An antibody Fv modelled against a polymerase beta nucleotidyltransferase domain protein

The target is a polymerase beta nucleotidyltransferase domain-containing protein from the Microgenomates group, and the sequence used may be just one domain of it. The binder is an antibody Fv made of a VH and a VL chain.

Target sequence: MNINIDTKKLQDICETYDISYLGLFGSYAIGQEREDSDVDLLVDFNNTKSLLEKGRVLIELQNLFNREVDLVSRKNIKPSLKPFINNQLITLYGEK

Starting design: VH: EVQLQQSGTVLARPGASVKMSCKASGYDFTKSYMHWVKQRPGQGLEWIGTIKPSNGQTSYNQKFKGKAKLTAVTSASTAYMEVSSLTNEDSAVYYCTRRYVTPRGIRTYWGQGTSVTVSS VL: DVLMTQTPLSLPVSLGDQASISCRSSQSVVRYNGKNYLEWYLQKPGQSPKLLIYKASNRLSGVPDRFSGSGSGTDFTLKISRVEAEDLGVYYCFQYLKGYTFGGGTKLEIK

Folding the sequences together gives this model.
């Protein structure tokens, strides 16, 4: 994993917003990232979040990673992509 | 202020090589990749390749492998491109450009271009 | 390789007209959450290209709101609601999801 982040801040964000799982996938997870690549994150929440709350989470994560983040809810993944994503998923917080 | 200053116009003979430069200022040269782009007269833009200045790693458009060679000298904050075995098809303006991501999207900076003319 | 096809190649307009430029990619340039790795550039005569729109629809700071980008996946559109003289030049779409590819360009020019 070619990302260096403050794990305490990551934990604080996940606890504040009731995130049950946060995982890394995509180019950063498989070591094929470019400088202009976004960070791809898979998220599960303990409770349903409004669009405003999800927007706040996104902002916090982008500041943590110092770049754009693609934040994807597990339930929103196209079925054809699930095996691809699951095969490369790196856990950052919580349990799969 | 970020600036990319490219070397001047080149007149060259077929079969020769040309090496052009792109001097960066206003940022940490080692923290951003440098890209090179070709534009033939009256035609569009073609991506040539990318270099990571800190370690010299390169990635090329397959069309330009063996034609273009990218290097960088970090102590001089300068990227270079050498175009070899020149033909009329290599007559173009060549740009260096910097691309990087921020929390708020992509930022790009472009040099002014280096004009290369290959005359028979 | 991803091919980027722009239409029209030339777009003559009168000042104040609306202009619409199409860009089609041979492969999808959309990521998992709907973000498109698609940019629009303007190159004015004698100048380097300048980024106008990133991620298909986001204007950079300082880009007038008469510019709007739309589309997803393989089909993208740049609109200029009221063309001004400073808008003249060649517009390029650009993808960076799978390598780096520019479209062939659309020249916006006066009738």
């Amino acid at each position: 994993m070619n990302i260096n982040i403050d794990t305490k801040k990551l934990q604080d964000i996940c606890e504040t917003y009731d995130i049950s799982y946060l995982g890394l996938f995509g180019s950063y997870a498989i070591g094929q990232e470019r400088e202009d690549s976004d960070v791809d994150l898979l998220v599960d929440f303990n409770n349903t979040k409004s669009l405003l709350e999800k927007g706040r989470v996104l902002i916090e994560l982008q500041n943590l990673f110092n770049r754009e983040v693609d934040l994807v809810s597990r339930k929103n993944i196209k079925p054809s992509l699930k095996p691809f994503i699951n095969n490369q998923l790196i856990t950052l917080y919580g349990e799969k | 202020e970020v600036q990319l200053q490219q070397s001047g116009t080149v007149l060259a003979r077929p079969g020769a090589s040309v090496k052009m430069s792109c001097k960066a200022s206003g940022y940490d040269f080692t923290k951003s990749y440098m890209h090179w782009v070709k534009q033939r007269p009256g035609q569009g833009l073609e991506w040539i390749g990318t270099i990571k200045p800190s370690n010299g790693q390169t990635s090329y458009n397959q069309k330009f492998k063996g034609k273009a060679k990218l290097t960088a000298v970090t102590s001089a904050s300068t990227a270079y491109m050498e175009v070899s075995s020149l033909t009329n098809e290599d007559s173009a303006v060549y740009y260096c450009t910097r691309r990087y991501v921020t929390p708020r999207g992509i930022r790009t900076y472009w040099g002014q271009g280096t004009s290369v003319t290959v005359s028979s | 390789d991803v091919l980027m096809t722009q239409t029209p190649l030339s777009l003559p307009v009168s000042l104040g007209d609306q202009a619409s430029i199409s860009c089609r990619s041979s492969q999808s340039v959309v990521r998992y959450n709907g973000k498109n790795y698609l940019e629009w550039y303007l190159q004015k005569p004698g100048q380097s290209p300048k980024l106008l729109i990133y991620k298909a629809s986001n204007r950079l700071s300082g880009v007038p709101d008469r510019f709007s980008g739309s589309g997803s996946g393989t089909d993208f559109t740049l609109k200029i609601s009221r063309v001004e003289a400073e808008d003249l030049g060649v517009y390029y779409c650009f993808q960076y999801l799978k390598g780096y590819t520019f479209g062939g360009g659309t020249k916006l020019e006066i009738k």

The site is largely acidic. It takes in a loop running from E33 to D38, the strand residue D40, and a stretch from N66 to V72 that includes E68 and D70. The helix residues Q62 and N63 and a nonpolar patch around F25, L81 and I85 complete it. Numbering is sequential along each chain, with no antibody scheme applied. Binder residues carry the prefix VH or VL, and unprefixed residues belong to the target.

All structures and changes in binding described here are computed predictions, not measurements. Each variant is made from the running best, initially the starting design, and compared with it.

Variant 1. VH Y33S leaves predicted affinity about the same. In CDR-H1, the tyrosine lies against E35 and hydrogen bonds to it through its backbone. Serine keeps the backbone bond and replaces the ring contact with a side-chain hydrogen bond. Nearby, VH S32 and VH Y100 lose touch with E35, and VH V101 with E68. The gain and losses may roughly cancel, and the starting design remains the running best.

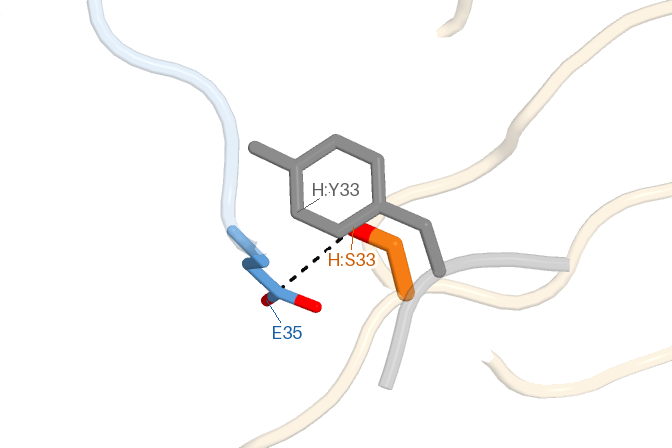
VH Y33S beside target E35, with the old side chain in gray, the new one in orange and target residues in blue. Each close-up shows one of several predicted models, with close polar atoms joined by dashes; a bond that most other predictions lack is treated as absent in the text.

Variant 2. With VH Y100L, predicted binding is essentially unchanged. This CDR-H3 tyrosine rests against E35, whereas leucine makes no lasting contact with the target. VH V101 takes up a contact with E35 while giving up E68, and the hydrogen bond from VH S32 to E35 disappears. The ring's contact seems dispensable here, perhaps because its neighbour fills in. The swap is not kept.

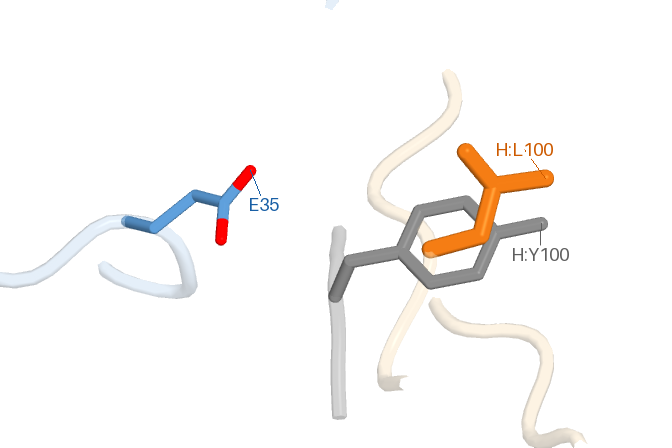
VH Y100L and target E35.

Variant 3. Combining VH Y33Q, VL Y96W and VL L97R gives a poorer predicted binder. Originally VH Y33 engages E35, the backbones of VL Y96 and VL L97 in CDR-L3 hydrogen bond to R34, and VL Y96 also leans on D36. The variant cannot be placed reliably on the target, so its contacts are unknown. A bulkier ring might crowd the loop, and a new arginine might repel R34, but no single swap can be blamed. All are discarded.

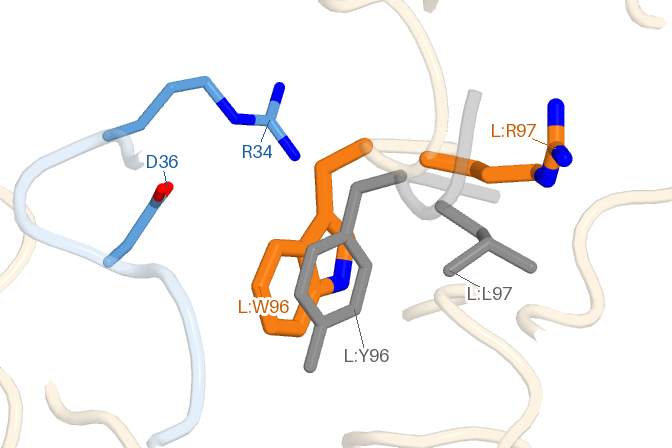
VL Y96W and VL L97R with target R34 and D36.

Variant 4. VH Y33P makes no appreciable difference to predicted affinity. Proline still touches E35 but, having no amide hydrogen, loses the tyrosine's backbone bond to it. Hydrogen bonds from VH S32 to E35, VL Y37 to D38 and VL G99 to R34 also go, while VH T102 gains a backbone pairing with E68. Together with the serine result, this suggests that the position does not need an aromatic ring. Tyrosine is retained.

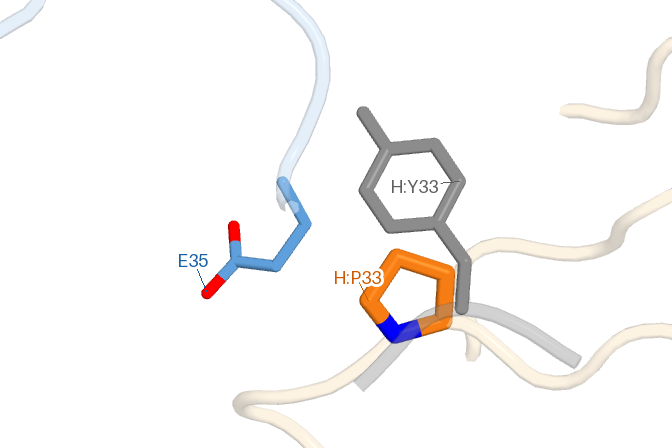
VH Y33P next to target E35.

Variant 5. Predicted affinity falls sharply with VH R99H. The arginine, in CDR-H3, forms a salt bridge with D36, and with histidine the model finds no dependable binding arrangement. Histidine is shorter and mostly uncharged at neutral pH, so it probably cannot stand in as a partner for the carboxylate. The starting design stays in place.

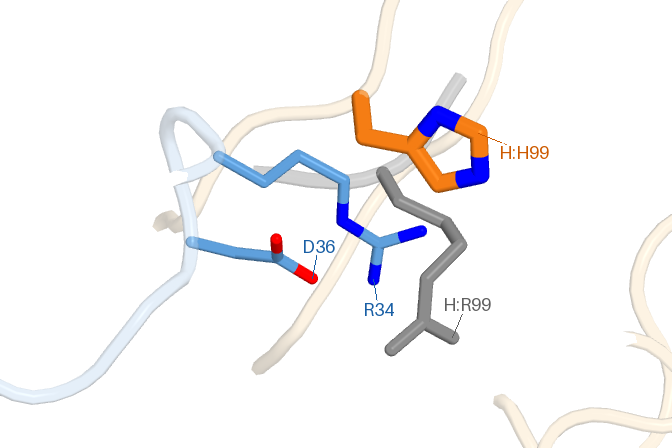
VH R99H with target R34 and D36.

Variant 6. The VH T102Y variant is predicted to bind more weakly. This CDR-H3 threonine only grazes R67 and E68, and the placement of the tyrosine variant is too uncertain to read. So light a contact does not explain the decline, although a large ring could be hard to fit or could alter the shape of the loop. The swap is dropped.

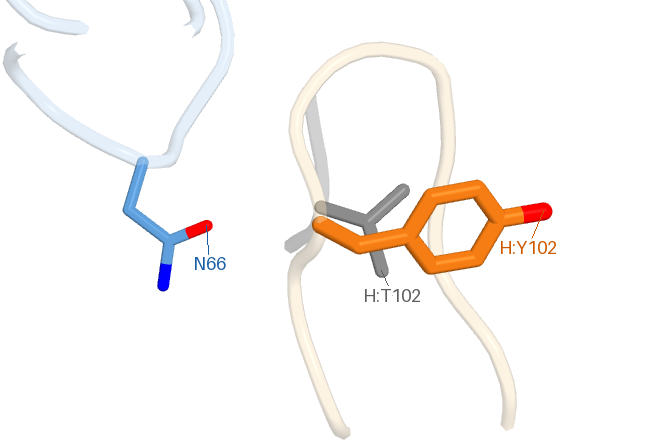
VH T102Y near target N66.

Variant 7. VH P103K yields a better predicted binder. The CDR-H3 proline sits against Q62 and N66, with a backbone hydrogen bond to Q62. Lysine gives up that bond, but lies along Q62, N63 and R67 and hydrogen bonds to N63. The surrounding backbone also engages: VH V101 pairs with the backbone of E35, VH T102 pairs with that of E68, and VH G105 bonds to E68. The links from VL R31 to D70 and VL G99 to R34 are lost. The benefit may come as much from a reseated loop as from the lysine itself. This variant becomes the running best.

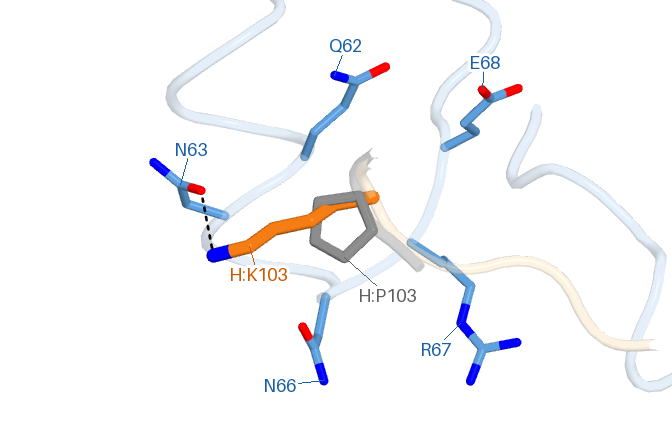
VH P103K among target Q62, N63, N66, R67 and E68.

Variant 8. When VH R98L, VH V101I and VL R31M are made together, predicted affinity falls steeply. In the running best, VH R98 of CDR-H3 forms a salt bridge with E35, as VL R31 of CDR-L1 does with D40. VH V101 pairs with the E35 backbone and nestles against D36 and E68. No trustworthy complex emerges for the variant. Stripping positive charge from an acidic interface is a plausible cause, though the swaps cannot be separated. None is carried forward.

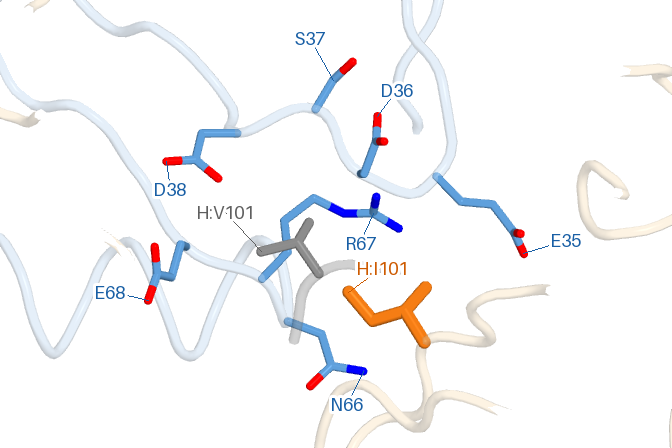
VH V101I, with the variant laid onto the earlier design's pose, beside target E35 to D38 and N66 to E68.

Variant 9. The combination of VH R99H, VL Y37F and VL Y54W is a far poorer predicted binder. Beforehand, VH R99 pairs with D36, VL Y37 in CDR-L1 touches D38 and hydrogen bonds to D70, and the framework residue VL Y54 just brushes E68. The new contacts cannot be assigned with confidence. VH R99H was very costly by itself in variant 5 and could account for this result. Phenylalanine also lacks the hydroxyl that would bond to D70, but the effects of the VL swaps remain unknown. The set is rejected.

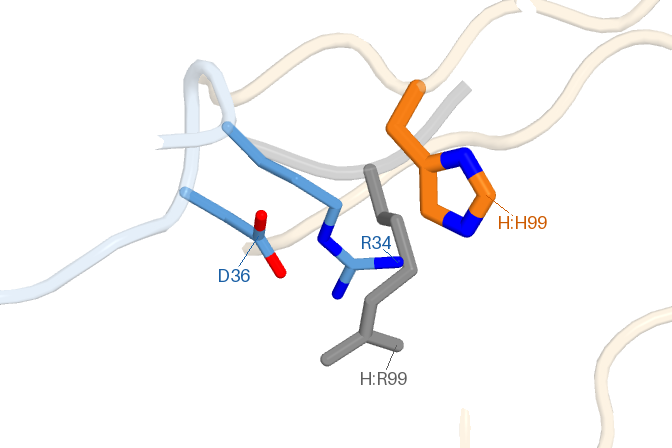
VH R99H alongside target R34 and D36.

Variant 10. VH R99F lowers predicted affinity. The salt bridge with D36 is gone, the phenylalanine settles against R34, and the binder shifts on the target. VH Y33 and VH K52 now reach E33, while VH R98, VH Y100 and VH V101 lose their hold on E35. The new contacts apparently do not repay the old ones. As with histidine, a ring seems an inadequate substitute for a long cationic side chain, and arginine stays.

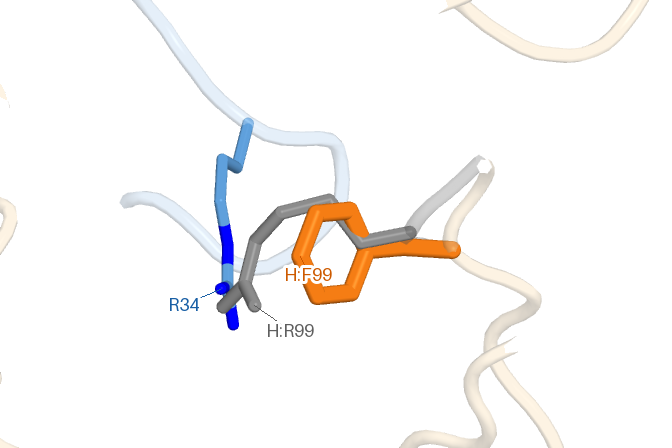
VH R99F and target R34, with the old binder laid onto the new pose.

Variant 11. With VH Y100N, the Fv is predicted to bind much more weakly. The tyrosine lies against E35, and the asparagine variant has no well-defined position on the target. Loss of that contact is unlikely to be the whole story, since leucine lost it without penalty in the starting design. A bulky, largely nonpolar residue may be needed to support CDR-H3, although the backgrounds differ. The swap is not adopted.

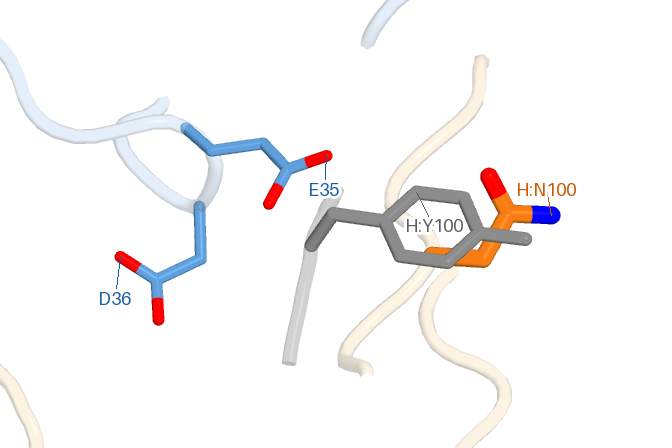
VH Y100N with target E35 and D36.

Variant 12. VH R104H, VH I106N and VL Y32K jointly reduce predicted affinity. In CDR-H3, histidine skims E68 much as the arginine did, and asparagine loses the isoleucine's faint contact with D36. In CDR-L1, lysine keeps the tyrosine's contact with L81 but not with F25. VH K103 loses its bond to N63, while VL R31 regains D70. A charged side chain may suit the nonpolar patch badly, but this variant does not isolate that effect. The running best is unchanged.

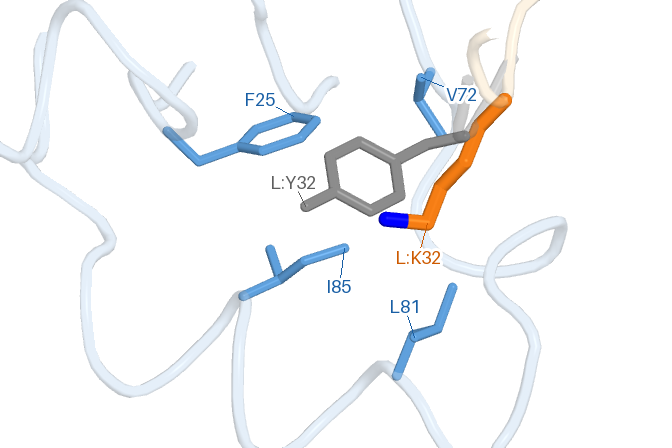
VL Y32K facing target F25, V72, L81 and I85.

Variant 13. VL N33D is a poorer predicted binder. This CDR-L1 asparagine touches D70 and hydrogen bonds to it. Aspartate is nearly the same shape, but loses the bond and places a negative charge near D38, D40 and D70. VL K35 lets go of its E68 salt bridge and its snug contact with D70, and VH G105 no longer bonds to E68. New links from VL R31 to D70 and VL Y32 to D40 do not appear to compensate. Charge repulsion is the likely explanation, and asparagine is kept.

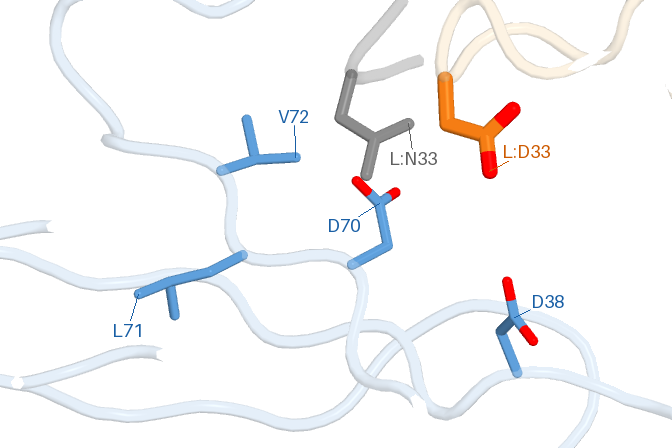
VL N33D with target D38, D70, L71 and V72.

Variant 14. VH R98H weakens predicted binding. The arginine's salt bridge with E35 dwindles to a glancing contact. Much as at VH R99, histidine probably lacks the reach and charge to hold an acidic partner. The swap is set aside.

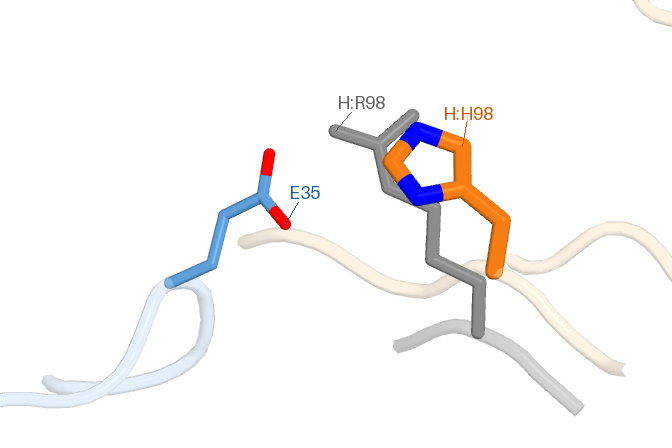
VH R98H beside target E35.

Variant 15. Predicted affinity rises with VH V101T. Threonine preserves the valine's backbone pairing with E35 and its contact with D36. It also touches R67 and, where valine merely rested on E68, hydrogen bonds to that residue's backbone. VL Y32 picks up V72, while contacts from VH K103 to R67 and VH G105 to E68 lapse, as does the salt bridge from VL K35 to D70. Exchanging a methyl for a hydroxyl seems to suit these polar surroundings while keeping the same shape. This variant is the new running best.

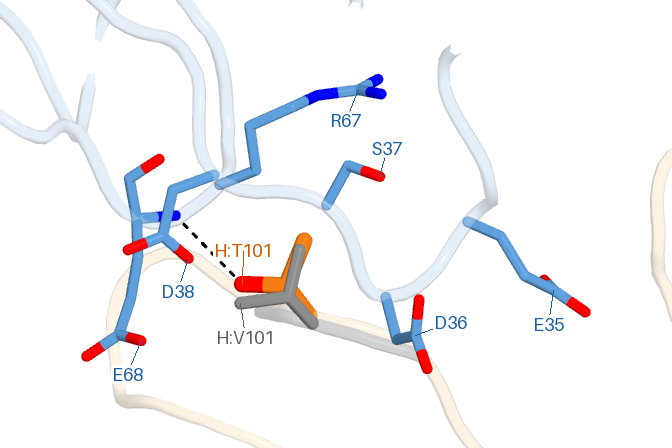
VH V101T amid target E35 to D38, R67 and E68.

Variant 16. The VL Y32L variant is predicted to bind more weakly. Tyrosine spreads across F25, D40, V72, L81 and I85, whereas leucine keeps F25, L81 and I85 but misses D40 and V72. VH K103 recovers R67, and VL K35 its salt bridge with D70. Thinner coverage of the patch may be the cost in this background. The swap is not taken up.

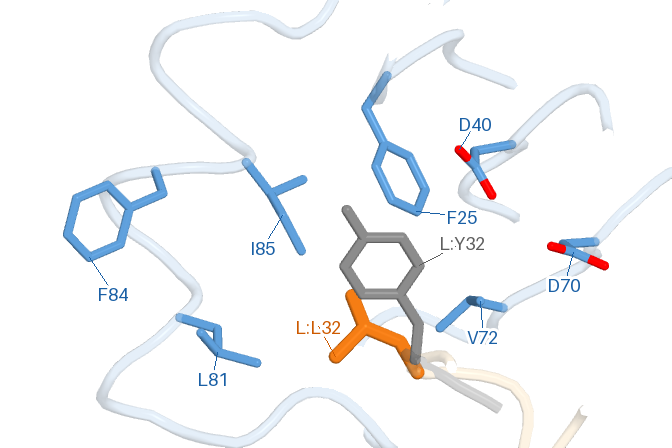
VL Y32L against target F25, D40, V72, L81 and I85.

Variant 17. With VH P53A, VH K103P and VL Y32L together, the Fv is predicted to bind more tightly. Neither residue at VH 53, in CDR-H2, makes a sustained target contact. The restored VH P103 leaves N63, stays against Q62 and N66, and regains its backbone bond to Q62. VL L32 covers only F25 and L81. VH T101 adds a hydrogen bond to the E68 side chain, and VL K35 again forms a salt bridge with D70. The contacts do not fully explain the gain: leucine alone was unfavorable, and proline had earlier been bettered by lysine. The swaps may depend on one another or on VH T101, so none earns individual credit. All are carried forward.

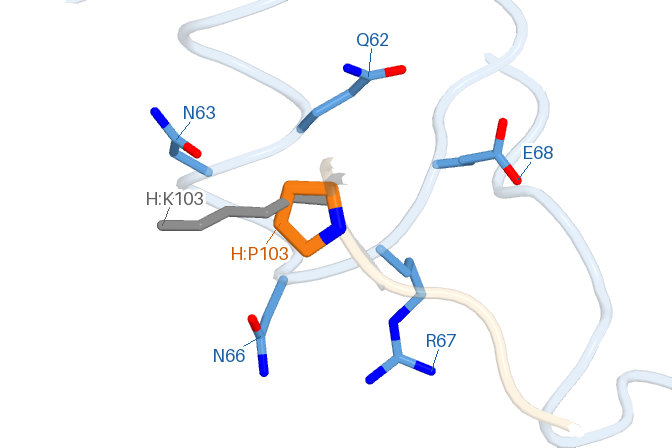
VH K103P with target Q62, N63, N66, R67 and E68.

Variant 17 is the best design overall. It differs from the start by VH P53A, VH V101T and VL Y32L, and is a far better predicted binder, though its modelled interface is only moderately confident.

Final design: VH: EVQLQQSGTVLARPGASVKMSCKASGYDFTKSYMHWVKQRPGQGLEWIGTIKASNGQTSYNQKFKGKAKLTAVTSASTAYMEVSSLTNEDSAVYYCTRRYTTPRGIRTYWGQGTSVTVSS VL: DVLMTQTPLSLPVSLGDQASISCRSSQSVVRLNGKNYLEWYLQKPGQSPKLLIYKASNRLSGVPDRFSGSGSGTDFTLKISRVEAEDLGVYYCFQYLKGYTFGGGTKLEIK

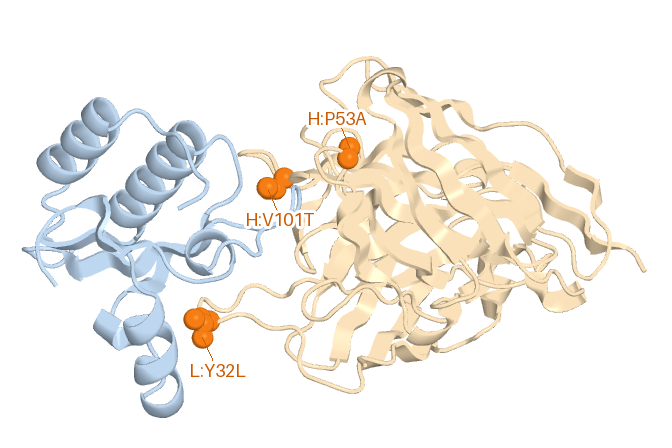
The whole final complex, with the target in pale blue, the binder in pale orange and the side chains that differ from the start as orange spheres.

Against this target, the predictions favor long, positively charged side chains facing the acidic residues. VH R98 pairs with E35 and VH R99 with D36, and every replacement of either lowers predicted affinity. VL R31, VL K35 and VL K55 extend the pattern across D38, D40, E68 and D70, though none was tested alone. The predictions also favor neutral hydrogen bonders at close quarters, namely threonine at VH 101 beside E68 and asparagine at VL 33 beside D70. VL Y37 and VL Y100 supply further hydrogen bonds in the final model.

VH 100 appears to need a bulky, largely nonpolar residue, while VH 33 is more tolerant. VL 32 meets F25 and L81, and the choice there between tyrosine and leucine seems to depend on context, as does that between lysine and proline at VH 103. The changes to avoid, on these predictions, are rings in place of the arginines at VH 98 and VH 99, asparagine at VH 100, tyrosine at VH 102, and negative charge beside D38, D40 and D70.